Designing a minibinder against a streptococcal acetyltransferase

A proline sits in a loop just beyond a helix on our target, a GNAT family acetyltransferase from Streptococcus. Around it lie an aspartate, leucines and several arginines. Our starting binder, 79 residues long, meets this site mainly with its second and third helices.

Target sequence: MIRPARLSDCTQLVPLYADLGYPMEAAEIREILRNLLAQPDYAFLVMEEENQLLGFIVHTKLYFVERRGSYHRILALVVAKEHRHKGVATALVNAVKESAQRDGSKALALNSGINEQRRGAHAFYEQYGFEKGTFGFAYSLD

Starting binder: GVEEVLRQLTPAERELAELSVPIVKNYFRAGRPLRPAFARVADVLADLRTGNFGPEPRRRETRRLVWRAVELKVAELRQ

Predicted starting complex, target first:
Amino acid sequence: MIRPARLSDCTQLVPLYADLGYPMEAAEIREILRNLLAQPDYAFLVMEEENQLLGFIVHTKLYFVERRGSYHRILALVVAKEHRHKGVATALVNAVKESAQRDGSKALALNSGINEQRRGAHAFYEQYGFEKGTFGFAYSLD
Amino acid sequence: GVEEVLRQLTPAERELAELSVPIVKNYFRAGRPLRPAFARVADVLADLRTGNFGPEPRRRETRRLVWRAVELKVAELRQ
Repeated sequence: MIRPARLSDCTQLVPLYADLGYPMEAAEIREILRNLLAQPDYAFLVMEEENQLLGFIVHTKLYFVERRGSYHRILALVVAKEHRHKGVATALVNAVKESAQRDGSKALALNSGINEQRRGAHAFYEQYGFEKGTFGFAYSLD
Repeated sequence: GVEEVLRQLTPAERELAELSVPIVKNYFRAGRPLRPAFARVADVLADLRTGNFGPEPRRRETRRLVWRAVELKVAELRQ
């Protein structure tokens, strides 16, 4: 079952955050959930079976500048190592696609980092039907 | 007011209110309909079903109090 994340999910999210490449304590994840779940356009979805979290996907609605309309950007996707190759990632992306279609959005987008622990994610996204696009640039303000 | 309601909640219960109230505030200030905000509050309160929030009568009261805090906040915002 795919559902919105809850504050109590923070404990089970610890190993999933580690699998995503960003290990952190449950208390910090709880604060991230509190911030994201309060935002109108953000969604944090988990796939749960038998009280286990199999994976999660986070996305937000954005609007185009160059034309009318909106799209959803996938900000994170992870599947627990022990539950890979069981269609969990596809089900999570399908949930985002369905949400985007319901609100009239025109596209899904994401940036997938080079050298992230999830390098196999590039292959998944291409197989799903995403097209590689342009470069992403970042400037740290630390 | 909202603070009076929050005083009736334990620290764990208060976390639910302290997420639920900003949800409606943020939707309101963004000019969005509040029905989706209320749906998100209901999702927040799903923790009462599975969490360490005491027996069923207390959990019903907690749900009522959180919704009261939300309603008070909406009323404040609409002034």

The structures here are computed rather than measured, so every effect on binding is a prediction. Each variant mutates the binder and is compared with the reference, the best design so far.

1. Binder L19, on helix 2, packs against target L7, R34, L37 and A38, while D43, on helix 3, touches target P4. Is L19R+D43E a good or bad idea for binding? Result: Bad idea; predicted binding drops sharply. No reliable pose emerges. A charge in that largely greasy patch is the likely problem, though D43E may contribute.

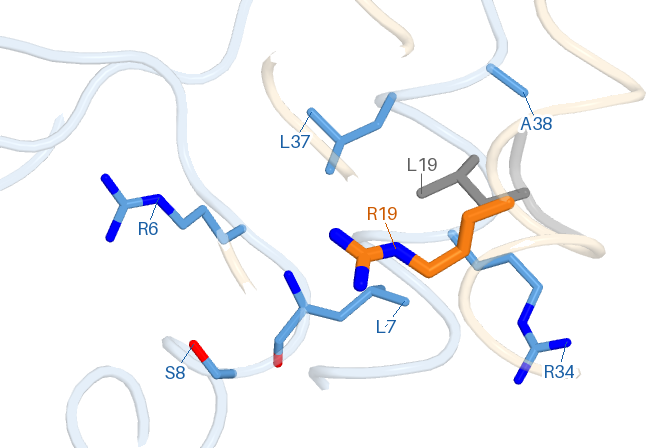
L19R overlaid on the reference pose near target L7, R34, L37 and A38, with the old side chain gray, the new one orange and target residues blue. Each close-up shows one of several predicted models, with close polar atoms joined by dashes; a bond that most other predictions lack is treated as absent in the text.

2. Binder D47, on helix 3, packs against target R6 and S8 and hydrogen bonds to the S8 side chain and the backbone of L7 and S8. True or false: D47Y would favor binding. Result: False; it is predicted to disfavor binding strongly. The complex cannot be modeled confidently. A bulky ring probably cannot reproduce the bonds of a compact carboxylate.

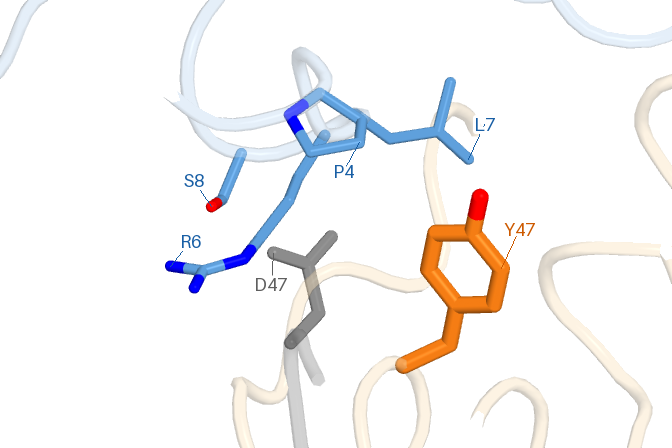
D47Y overlaid on the reference pose beside target R6, L7 and S8.

3. Binder Y27 and R40 both rest on target P40. Y27 hydrogen bonds to its backbone, and R40 to the backbone of target L37, Q39, P40 and Y42. Does Y27I+R40T bind less or more avidly? Result: Much less avidly, by prediction. The placement becomes uncertain. Both replacements seem too short to reach the loop, but their effects cannot be separated.

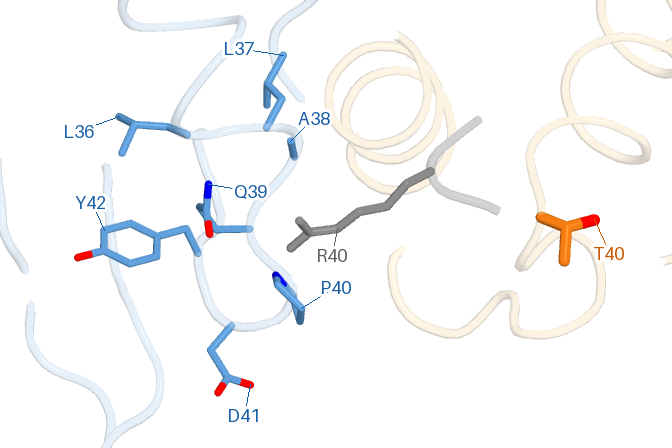
R40T overlaid on the reference pose near target L37, Q39, P40 and Y42.

4. Binder D43 touches target P4, and R49, also on helix 3, sits near the like charge of target R6. Is D43N+R49N a good or bad idea? Result: Bad idea; predicted binding drops. N43 keeps P4 and adds a hydrogen bond to the target's A5 backbone, while N49 has no lasting partner. Binder E15 gains target L7, but R40 stops packing on target P40. These mixed changes do not clearly explain the decline.

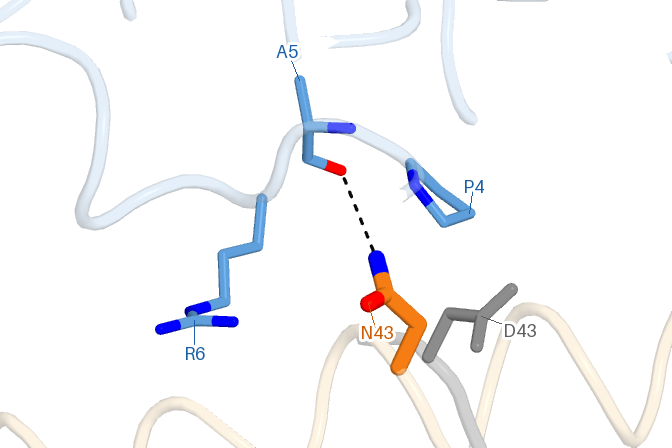
D43N beside target P4, A5 and R6.

5. Binder R32, in a loop, forms a salt bridge with target D41. True or false: R32Y would improve binding. Result: False; modeled binding is far weaker. No dependable pose is found. Neutral tyrosine cannot supply the charge pair, which suggests that this bridge helps hold the binder in place.

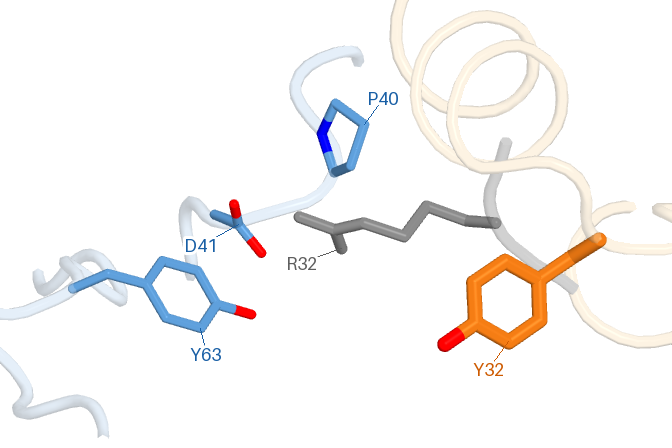
R32Y overlaid on the reference pose near target P40 and D41.

6. Binder E15, on helix 2, forms salt bridges with target R30 and R34. Would E15R bind less or more avidly? Result: Far less avidly, the prediction says. The binder finds no convincing position, probably because the mutation turns attraction to both arginines into repulsion.

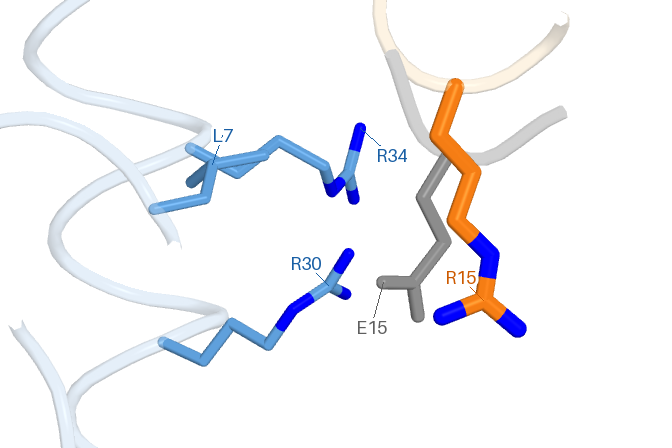
E15R with target L7, R30 and R34.

7. On helix 2, binder E18 pairs with target R34 and I23 packs on target A38, while D47 on helix 3 bonds to target L7 and S8. Good idea or bad: E18K+I23Q+D47Y? Result: Bad idea; expected binding falls steeply. The pose is unresolved. D47Y did as much alone, so we learn little about the other two mutations.

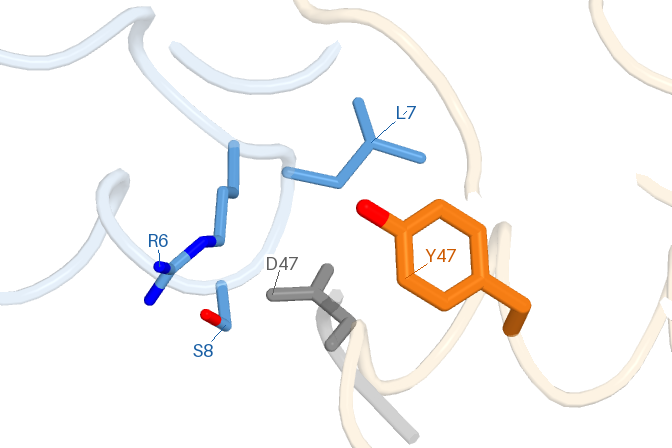
D47Y overlaid on the reference pose next to target R6, L7 and S8.

8. Binder I23 touches target A38, A46 on helix 3 packs on target R6, and R49 lies near that same arginine. True or false: I23M+A46R+R49Y would favor binding. Result: False; predicted binding suffers badly. No trustworthy complex forms. Longer side chains at 23 and 46 might crowd the interface, but no single mutation can be blamed.

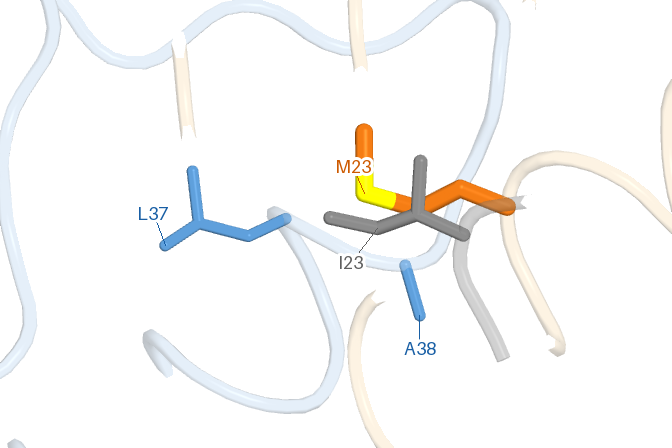
I23M beside target L37 and A38.

9. Binder R40 bonds to the backbone around target P40, and A46 lies against target R6. Does R40Y+A46E bind less or more avidly? Result: Much less avidly in the model. There is no reliable pose to inspect. Losing arginine's hydrogen bond donors is a plausible cause, although A46E may share responsibility.

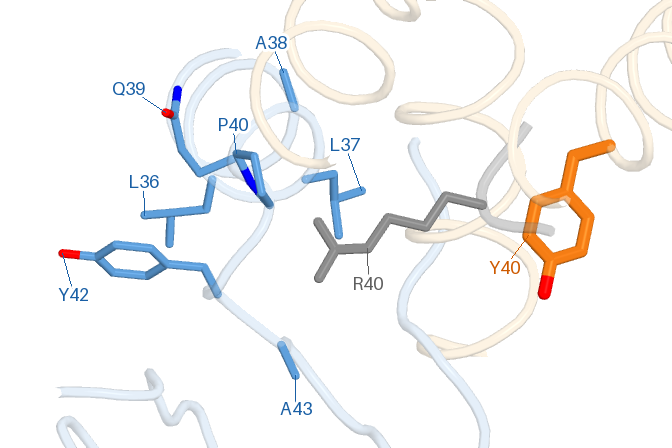
R40Y overlaid on the reference pose near target L37, Q39, P40 and Y42.

10. Along helix 3, binder D43 touches target P4, A46 touches target R6, and R49 sits close to R6. Is D43N+A46D+R49Q a good or bad idea? Result: Good idea; predicted affinity rises, and this becomes the reference. N43 and D46 keep those packing partners, Q49 makes no steady contact, and binder E15 now packs on target L7 and R30. Less positive charge near R6 may help, but variant 4 also removed R49 and lost ground, so the credit belongs to the combination.

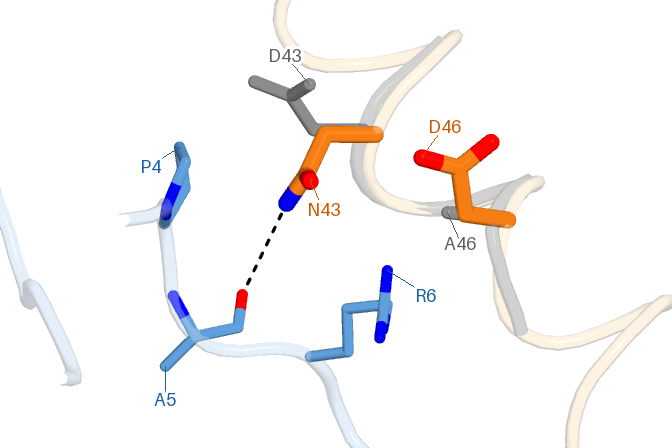
D43N and A46D with target P4, A5 and R6.

11. Binder L19 still nestles among target L7, R34, L37 and A38. True or false: L19E would favor binding. Result: False; a large loss is predicted. The binder has no settled pose. Despite the nearby R34, an acid fares poorly, as arginine did in variant 1, suggesting that this patch needs a hydrophobic side chain.

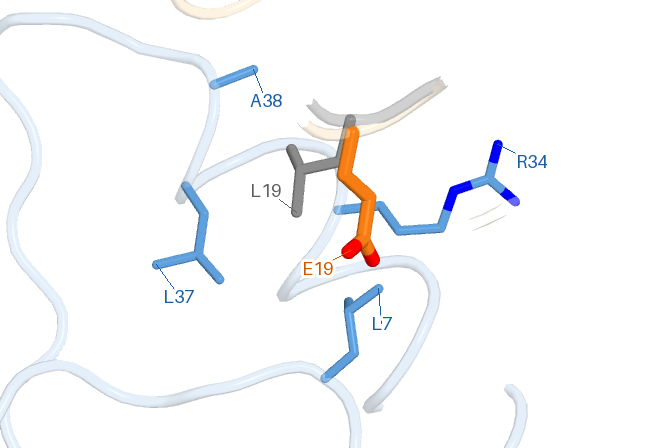
L19E overlaid on the reference pose among target L7, R34, L37 and A38.

12. Binder R40 packs on target P40 and bonds to the surrounding backbone. Would R40S bind less or more avidly? Result: Far less avidly, as computed. S40 makes no stable target contact, and binder E15 loses its packing on target L7 and R30. Serine is presumably too short to reach the backbone oxygens.

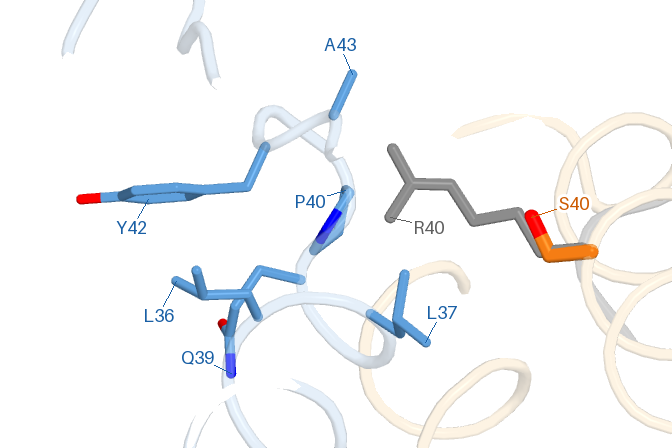
R40S near target L37, Q39, P40 and Y42.

13. Binder E15 packs on target L7 and R30 and forms a salt bridge with R30, while I23 touches target A38. Good idea or bad: E15M+I23V? Result: Bad idea; modeled binding drops sharply. The docking is uncertain. Methionine gives up the charge and valine shortens the hydrophobic reach, and either could matter.

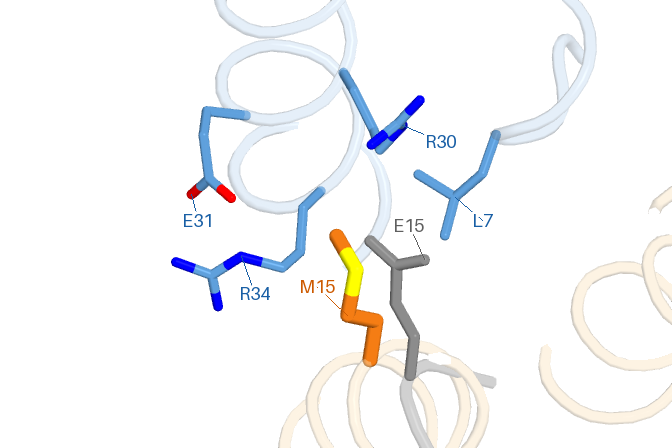
E15M with target L7, R30 and R34.

14. Binder E15 pairs with target R30. N26, on helix 2, packs on target P40 and bonds to the A38 backbone, and T50, on helix 3, hydrogen bonds to target S8. True or false: E15D+N26D+T50N would favor binding. Result: False; predicted binding is much weaker. No confident arrangement appears. One suspect is N26D, since aspartate cannot donate a hydrogen bond to a backbone oxygen.

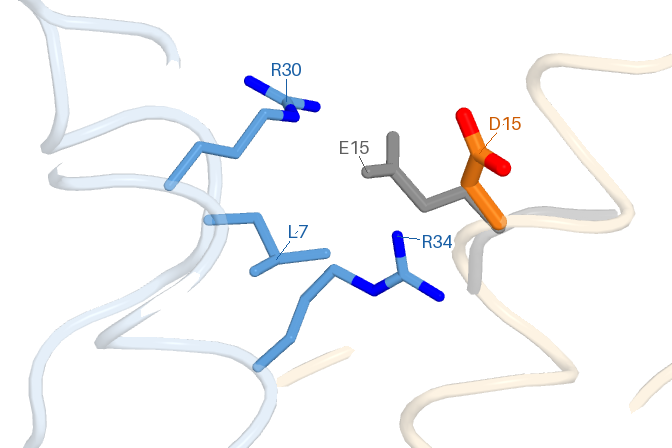
E15D overlaid on the reference pose near target L7, R30 and R34.

15. Again, binder E15 meets target L7 and R30, and T50 bonds to target S8. Does E15D+T50S bind less or more avidly? Result: About equally avidly, by prediction, and the reference stays. D15 forms salt bridges with target R30 and R34, plus a backbone hydrogen bond with R34. S50 only grazes target R6 and S8, and binder Y27 loses its bond to target P40. A shorter acid seems workable at 15, which points toward N26D or T50N in the previous variant.

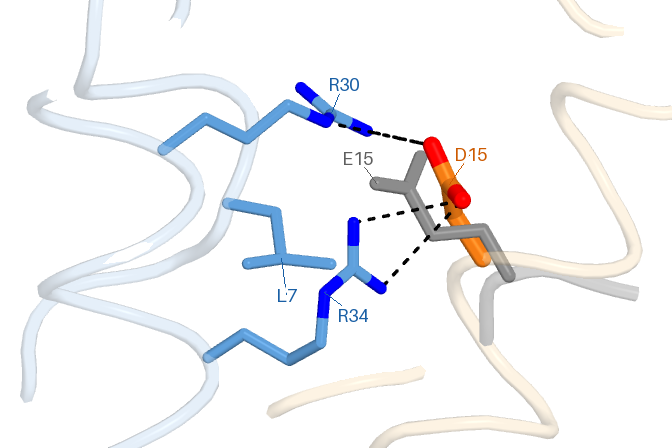
E15D beside target L7, R30 and R34.

16. Binder S20, on helix 2, has no steady target contact, and D46 packs on target R6. Is S20A+D46K a good or bad idea? Result: Good idea; expected affinity rises, giving a new reference. A20 stays off the target and K46 still packs on R6. Binder D47 gains a salt bridge with R6, while E15 loses target L7. Removing a neighboring acid may free R6 for D47, and alanine may steady the helix, but neither mutation is tested alone.

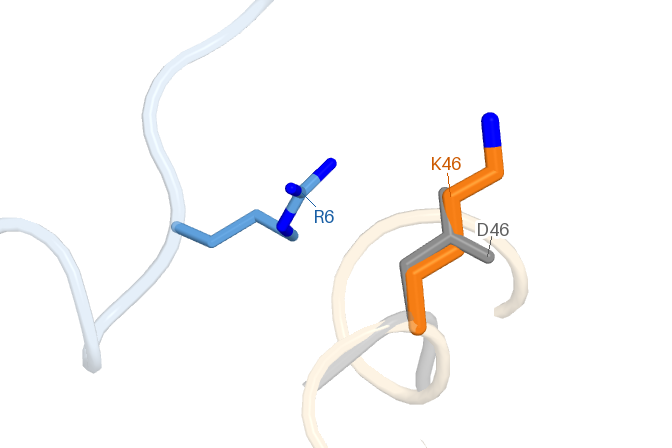
D46K next to target R6.

17. Binder P22, within helix 2, only brushes target A38. True or false: P22A would favor binding. Result: True; predicted binding improves, and the mutation is carried forward. A22 is just as peripheral, but binder E15 gains packing on target L7 and R34. Proline disrupts helical hydrogen bonding, so alanine may let the helix sit better.

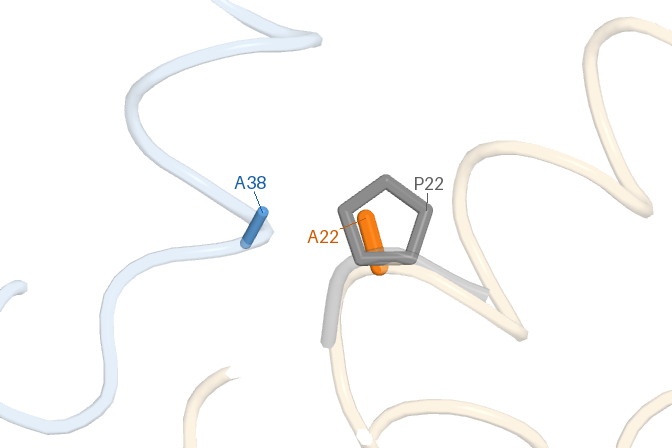
P22A near target A38.

18. Binder R40 retains its backbone bonds to target L37, Q39, P40 and Y42. Would R40Y alone bind less or more avidly? Result: Less avidly, according to the model. Y40 packs on target P4 instead. Binder N43 gains hydrogen bonds to target R6 and the P4 backbone, while L19 loses target R34. The new contacts apparently cannot make up for arginine's network.

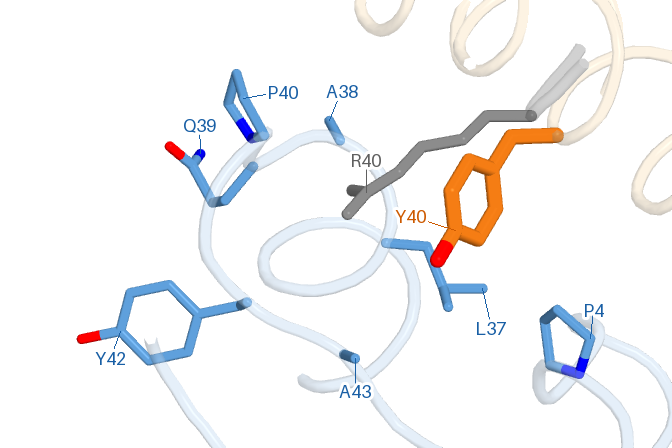
R40Y with target P4, L37, Q39, P40 and Y42.

19. Binder D47 now has a salt bridge with target R6 as well as its bonds to L7 and S8. Good idea or bad: D47Y on this reference? Result: Bad idea; predicted binding falls steeply. Y47 only packs on R6. Binder E15, L19 and R40 lose packing on target R34, L7 and P40, respectively, suggesting that the ring unsettles the wider interface.

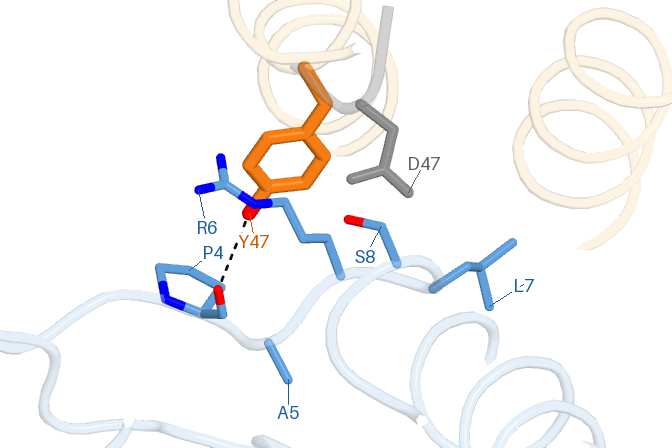
D47Y beside target R6, L7 and S8.

The best design is variant 17, which carries S20A+P22A+D43N+A46K+R49Q. It is predicted to bind far better than the start, with a confidently modeled interface.

Final binder: GVEEVLRQLTPAERELAELAVAIVKNYFRAGRPLRPAFARVANVLKDLQTGNFGPEPRRRETRRLVWRAVELKVAELRQ

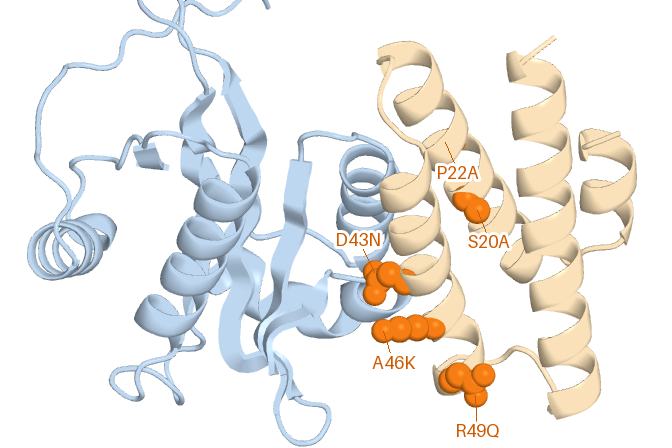
The final complex, with the target pale blue, the binder pale orange and side chains that differ from the start as orange spheres.

What does this target want? The predictions favor arginine at binder position 40 to bond with the backbone around target P40, and aspartate at 47 to engage target R6, L7 and S8. They also favor leucine at 19 against target L7, L37 and A38, an acid at 15 facing target R30 and R34, and arginine at 32 opposite target D41. Binder I23, N26 and Y27 complete the contact with target A38 and P40, though they are only ever mutated alongside other positions.

The predicted gains come around these anchors: alanine in place of proline at 22 and, in combinations, A20, N43, K46 and Q49. Position 46 packs on target R6 with either charge. The models argue against a charge at 19, a positive charge at 15, a short side chain at 40, and tyrosine at 32, 40 or 47.